Designing a minibinder against a Cytophagaceae viral A-type inclusion protein

The chemical problem at this site is how to cover a helical surface rich in methionines and aromatic rings while accommodating the histidines, serines and acidic residues among them. Burying nonpolar side chains is generally favorable, but polar groups that lose water need new partners. The target is a viral A-type inclusion protein from Cytophagaceae, possibly a single domain of it.

Target sequence: MKKYILGIGLFCLVSACQDAKEKAFDTLNQEVMELHDKIMPKSEQLSNYKSKLDSLAKGPDSVHIKKLQIALDKADQSMMDWMHNFSLDSLDKMDLKNKLAYLSEQITALKNIDQLTDSTLHASKKYIK

Starting binder: SLEELLRQLAEVQAKKAEAERRLAEAAGEDESPQARQRRQRLKFDVWQLLTRVLIIIARIANQ

A model of the two together, with the target as the first chain:
């Protein structure tokens, strides 16, 4: 009983420090997952919008519509590039400080991709039924 | 176990790298409906594999 209580006490102190660091990692990793899931359906819309603009790209506004199609491709490629580069930077090989910094950088990158995706979809939406 | 999670992570990352290689090979293809659909399926595969990576990373963090 006393040994168990002392072990619990020491474990709680070590656990509190480890919990704080693990909570920071969990929070950042959860935000990466949430942004990734948020962008996913928008990334599919980029491809769909590009296809829907095909007929207009052959009409009288072809230069403007083709510029929108290029922008839709660029937004889509930005997300594909992010997903590629993330897989090359295995988090299990980093210490905790570098893991936290890396996830913070990824969150910033994903927020920029989300804004680019939103603005590109918005600019194209007036031409989509 | 941590050892099993690390093995699963390596397996999923290898599958993702293969899907990415196939997507890169498909990127130079024409804009036919069939080629567009194939690229869309490959993008979905990469997406799902990255979701699995993120889940495994979260499980490792909770060890």
């Amino acid at each position: 009983m006393k040994k168990y209580i002392l072990g619990i006490g020491l474990f709680c102190l070590v656990s509190a420090c480890q919990d704080a660091k693990e909570k920071a990692f969990d929070t950042l990793n959860q935000e990466v997952m949430e942004l990734h899931d948020k962008i996913m359906p928008k990334s599919e819309q980029l491809s769909n919008y590009k296809s829907k603009l095909d007929s207009l790209a052959k009409g009288p506004d072809s230069v403007h519509i083709k510029k929108l199609q290029i922008a839709l491709d660029k937004a889509d490629q930005s997300m594909m590039d992010w997903m590629h580069n993330f897989s090359l930077d295995s988090l299990d090989k980093m210490d905790l400080k570098n893991k936290l910094a890396y996830l913070s950088e990824q969150i910033t990158a994903l927020k920029n991709i989300d804004q680019l995706t939103d603005s590109t979809l918005h600019a194209s939406k007036k031409y989509i039924k | 176990s941590l050892e099993e999670l690390l093995r699963q992570l390596a397996e999923v990352q290898a599958k993702k790298a293969e899907a990415e290689r196939r997507l890169a090979e498909a990127a130079g293809e024409d804009e036919s409906p069939q080629a567009r659909q194939r690229r869309q399926r490959l993008k979905f595969d990469v997406w799902q594999l990255l979701t699995r990576v993120l889940i495994i990373i979260a499980r490792i963090a909770n060890q």

All structures here are modeled, so every effect on binding is a prediction rather than a measurement.

The 63-residue binder meets the target mainly through helix 2, with additional contacts from helix 1. Each mutant is built from and compared with the parent sequence, meaning the best design so far. Mutations always refer to the binder.

1. E31Q/K43R is a much poorer predicted binder. Binder E31 lies in a loop with no steady target contact, whereas K43, on helix 2, forms a salt bridge with target D76 and rests against target M80. Arginine keeps the charge but changes its shape and reach. The mutant has no reliable modeled pose, and this pair alone cannot show which mutation is responsible.

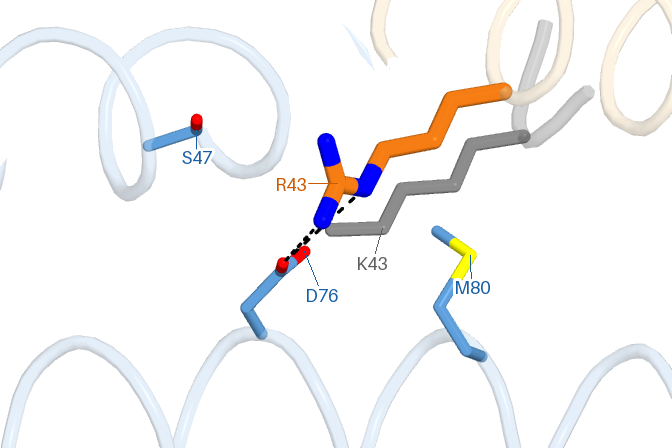
K43R near target S47, D76 and M80, with the old side chain gray, the new one orange and target residues blue. Each close-up shows one of several predicted models, with close polar atoms joined by dashes; the text follows the consensus of the predictions, so the two can differ.

2. L50R is predicted to be severely damaging. Binder L50 sits in the middle of helix 2, against target H36, W82, M83 and F86. No convincing complex emerges with arginine, probably because this largely nonpolar patch offers little compensation for burying a charge.

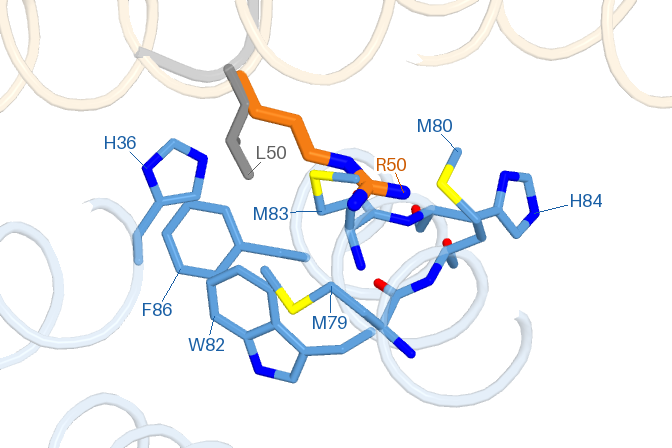
L50R laid onto the parent pose, among target H36, W82, M83 and F86.

3. K43V gives a far poorer predicted binder. Valine cannot pair with target D76 as lysine does, has less reach toward target M80, and is less comfortable in a helix. Any of these could explain why the binder's placement becomes uncertain.

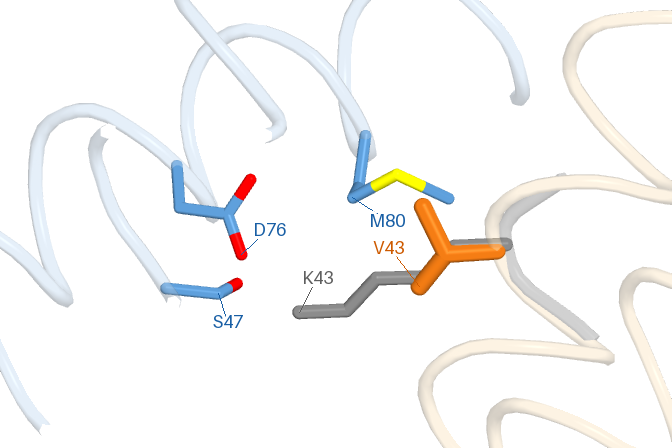
K43V laid onto the parent pose, beside target S47, D76 and M80.

4. Q13T/K16I is predicted to be highly damaging. On binder helix 1, Q13 has no consistent partner, but K16 donates a hydrogen bond to the backbone of target M83. Isoleucine cannot do that, and both new residues are beta-branched, which may weaken the helix. Without a dependable pose, these remain inferences.

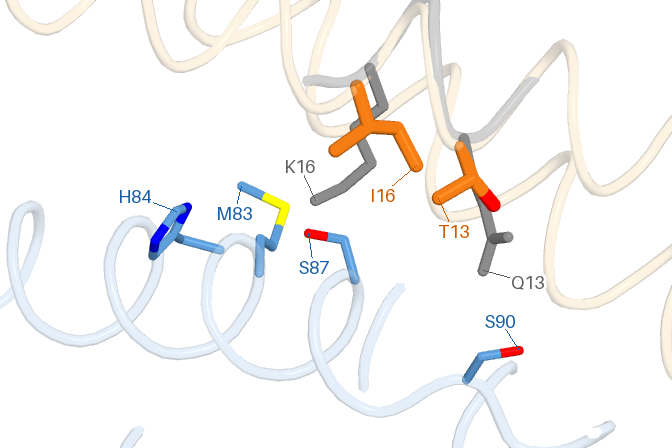
Q13T/K16I superimposed on the parent pose, with target M83, H84, S87 and S90.

5. With L23R/L50A, the design is a much poorer predicted binder. Binder L23, on helix 1, only grazes target M80, while L50 fills the patch around target W82 and F86. Alanine would probably leave a gap there, although the new complex is poorly defined and the added arginine may contribute.

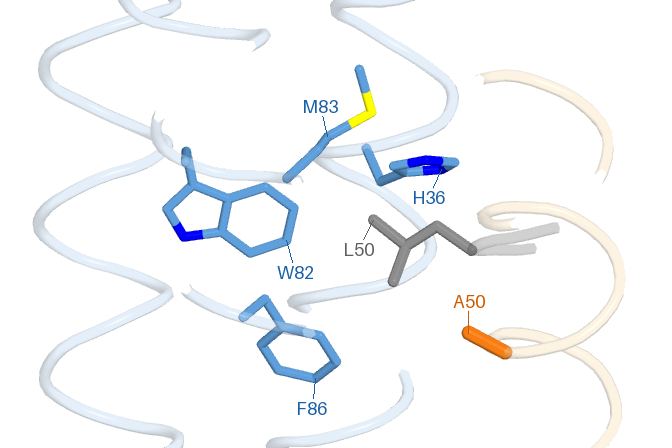
L50A laid onto the parent pose, facing target H36, W82, M83 and F86.

6. F44Y/I55D is predicted to do substantial damage. On binder helix 2, F44 leans on target M40 and I55 just brushes target M33. A hydroxyl and a carboxylate may both be costly beside these methionines, and aspartate also favors helices poorly, but there is no trustworthy pose to check this against.

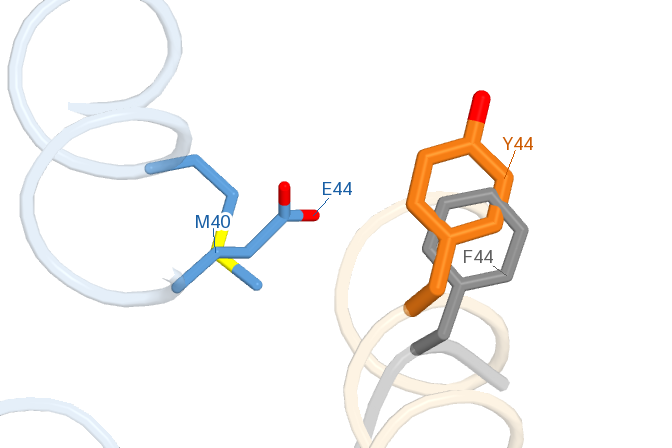
F44Y next to target M40 and E44.

7. K43R alone is a far poorer predicted binder. It too lacks a reliable pose, so mutant 1 needs no contribution from E31Q to explain it. Together with K43V, this suggests that the space by target D76 and M80 suits lysine's slim chain and compact charged tip, and that positive charge alone is insufficient.

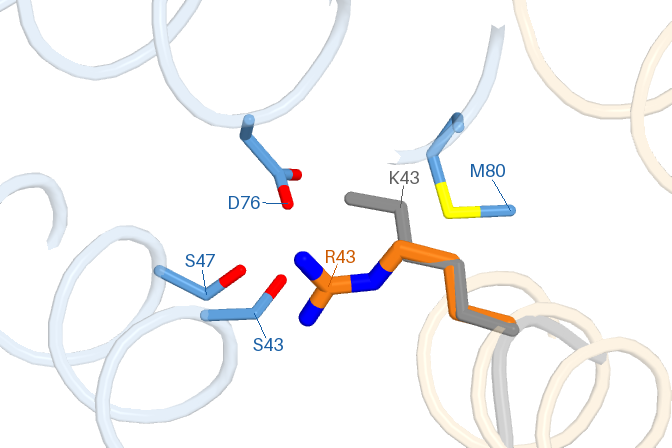
K43R superimposed on the parent pose, near target S43, S47, D76 and M80.

8. The pair E20P/L54P is predicted to be severely damaging. Binder E20 hydrogen-bonds to and lies against target H84, while binder L54 covers target V32, M33 and F86. Proline lacks the backbone NH that a helix uses, so placing one in each helix plausibly disrupts the fold as well as these contacts. The mutant finds no clear binding mode.

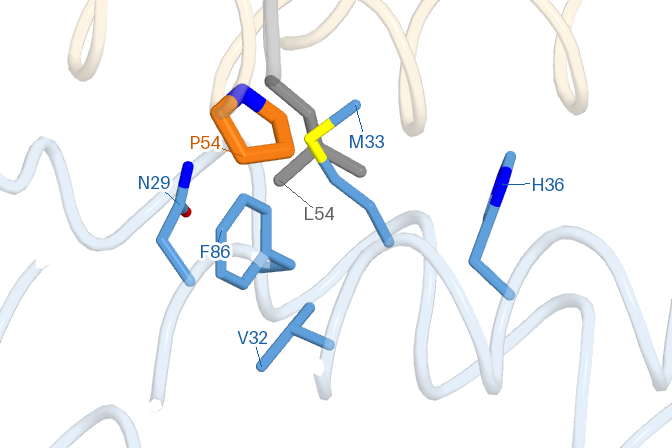
L54P laid onto the parent pose, with target V32, M33 and F86.

9. K16L makes a much poorer predicted binder. Leucine suits helices well, yet the complex is again ill defined. Losing lysine's hydrogen bond to the target M83 backbone is therefore a likelier explanation than helix strain, and it would fit mutant 4 too.

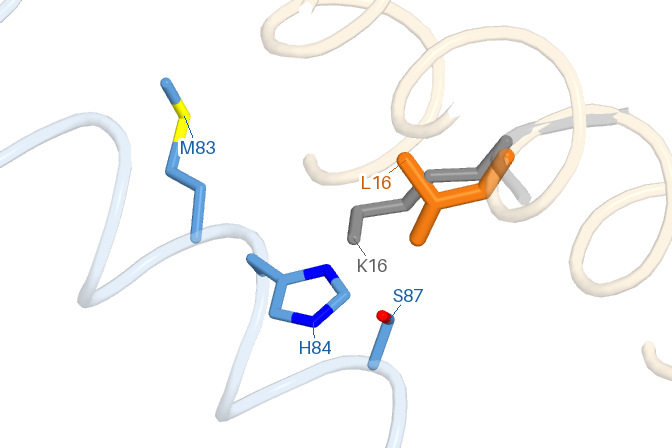
K16L laid onto the parent pose, beside target M83, H84 and S87.

10. E20R/L50V is predicted to be strongly damaging. It reverses the binder's charge beside target H84 and shortens the side chain facing target W82 and F86. Underfilling that patch would agree with mutant 5, but neither mutation is isolated and the new contacts cannot be assigned.

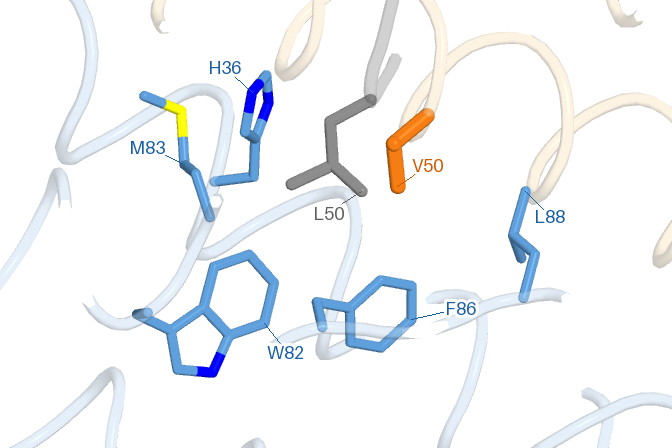
L50V among target H36, W82, M83, F86 and L88.

11. W47Y/L50F is a far better predicted binder and becomes the parent sequence. Binder W47, on helix 2, contacts target H36, I39, M40, M79 and M83. Tyrosine trades target I39 for S43 and adds a backbone-mediated hydrogen bond with target H36. Binder F50 keeps leucine's partners, and its ring may fill their aromatic patch more fully. Nearby, binder T51 gains a hydrogen bond to target H36, binder K43 settles against target D76, and binder Q40 shifts its hydrogen bond from target S47 to S43. The credit belongs to the pair.

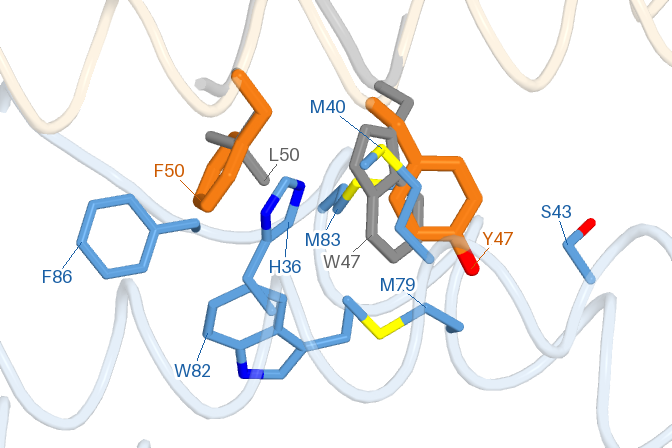
W47Y/L50F with target H36, M40, S43, M79, W82, M83 and F86.

12. L6R is predicted to be advantageous and is carried forward. Leucine at this early position in binder helix 1 makes no lasting target contact, whereas arginine reaches target D92 to form a salt bridge. The gain could come from that pairing, or from removing a hydrophobic side chain that has no target partner.

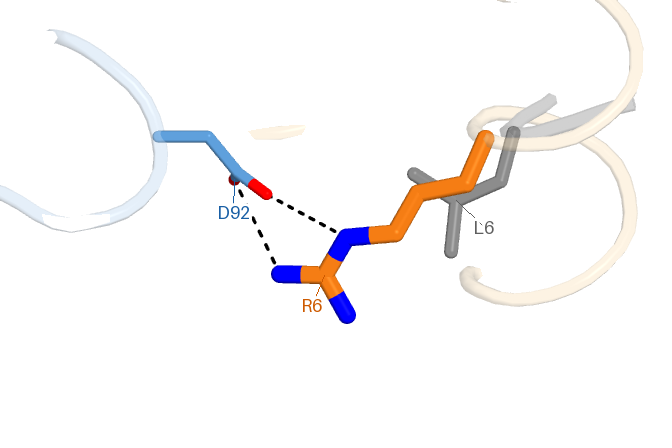
L6R and target D92.

13. Y47S/A58K yields a better predicted binder, and both mutations join the parent sequence. Binder S47 gives up much of tyrosine's packing but hydrogen-bonds to target H36 and still touches target M40, so a ring appears dispensable here. Late in helix 2, binder A58 only skims target F25 and N29, while lysine lies against target D26, where its charge may help. Binder L9 and I57 also gain contact with target D92, and binder K16 adds a hydrogen bond to target S87. Either mutation could drive the gain.

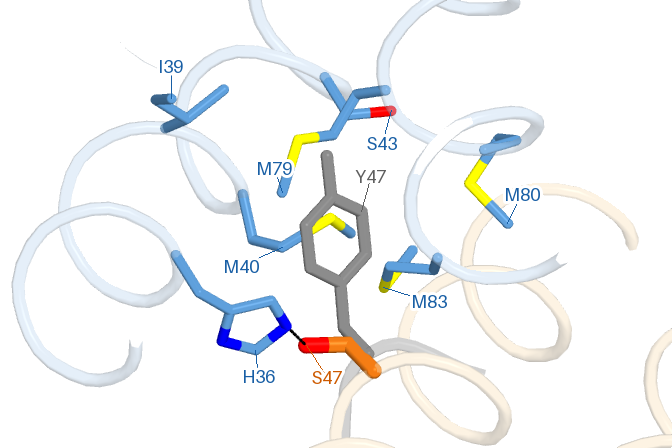
Y47S surrounded by target residues including H36, M40, M79 and M83.

14. F50S/L54W is predicted to be very damaging. Serine removes the binder's ring from the patch around target W82, while tryptophan may crowd the space that leucine occupies against target V32, M33 and F86. No credible pose results, so added bulk one turn along the helix does not seem to replace what is lost.

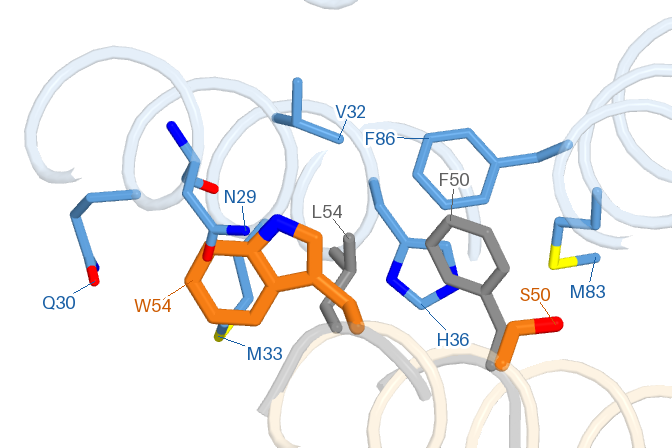
F50S/L54W laid onto the parent pose, near target V32, M33, H36, M83 and F86.

15. F50L/I60L is a poorer predicted binder. Binder L50 keeps target W82, M83 and F86 but exchanges target H36 for L88, and binder position 60 hardly reaches target D92 with either side chain. Binder Q13 and V53 pick up target L88, and Q13 hydrogen-bonds to target D89. Meanwhile, binder K16 loses its packing against target M83 and its bond to target S87, and binder V46 leaves target M80. These shifts suggest that phenylalanine seats the binder better, though an effect of I60L cannot be excluded.

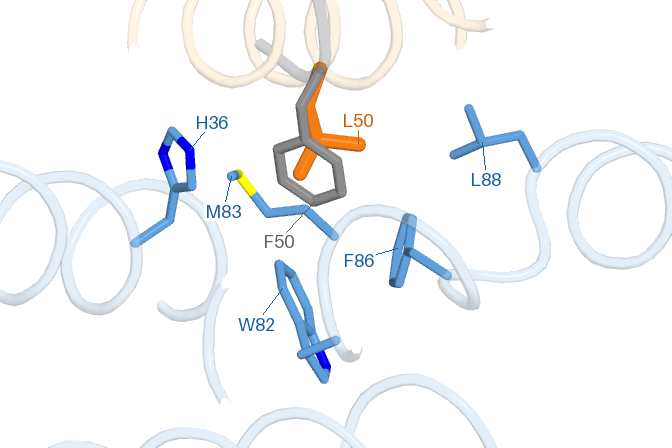
F50L facing target H36, W82, M83, F86 and L88.

16. R6G/I55V is predicted to be tolerated, with essentially no change, and the parent sequence stays. Glycine loses the salt bridge to target D92, while valine, like isoleucine, makes only glancing contact with target M33. Unless I55V compensates, that bridge matters little, and the gain in mutant 12 may owe more to removing leucine.

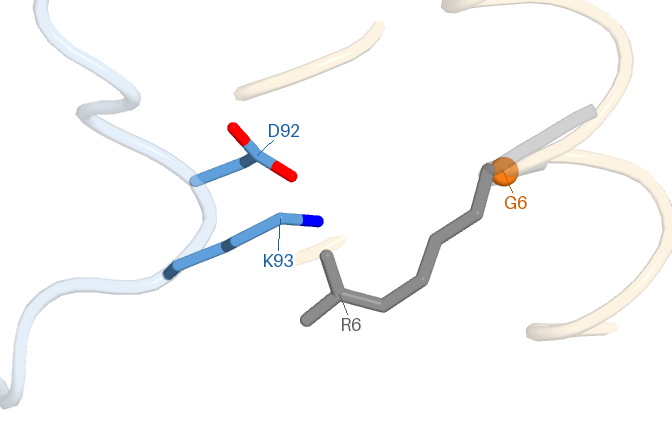
R6G beside target D92 and K93.

The best design overall is mutant 13, which carries L6R/W47S/L50F/A58K relative to the start. It is a far better predicted binder than the starting design, with a confidently modeled interface.

Final binder: SLEELRRQLAEVQAKKAEAERRLAEAAGEDESPQARQRRQRLKFDVSQLFTRVLIIIKRIANQ

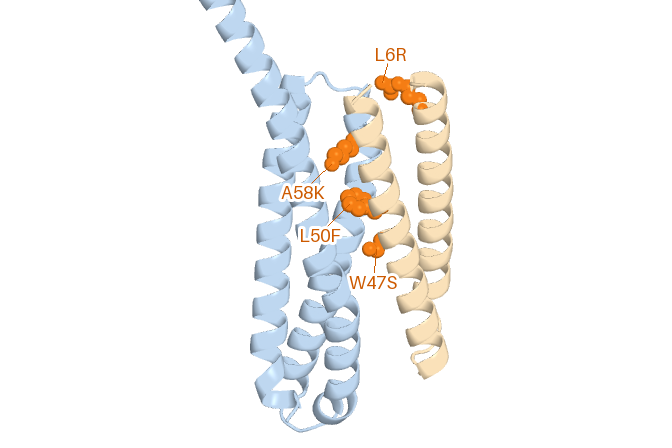
The final complex, with the target pale blue, the binder pale orange and side chains that differ from the start shown as orange spheres.

For this target, the predictions favor a hydrophobic center on binder helix 2, with phenylalanine at 50 against target H36, W82, M83 and F86, flanked by binder F44, V46 and L54. They also favor lysine at binder positions 43 and 16, serving target D76 and the target M83 backbone respectively. Binder position 47 can be small and polar, with a hydrogen bond to target H36, and binder E20 supplies a partner for target H84. Positive residues at binder positions 6 and 58 fit the acidic rim, although the salt bridge from position 6 looks optional.

The clearest things to avoid in the binder are arginine at 50, arginine or valine at 43, and an aliphatic residue at 16. On the weaker evidence of paired mutations, the predictions also disfavor small residues at 50, tryptophan at 54 and proline within either helix.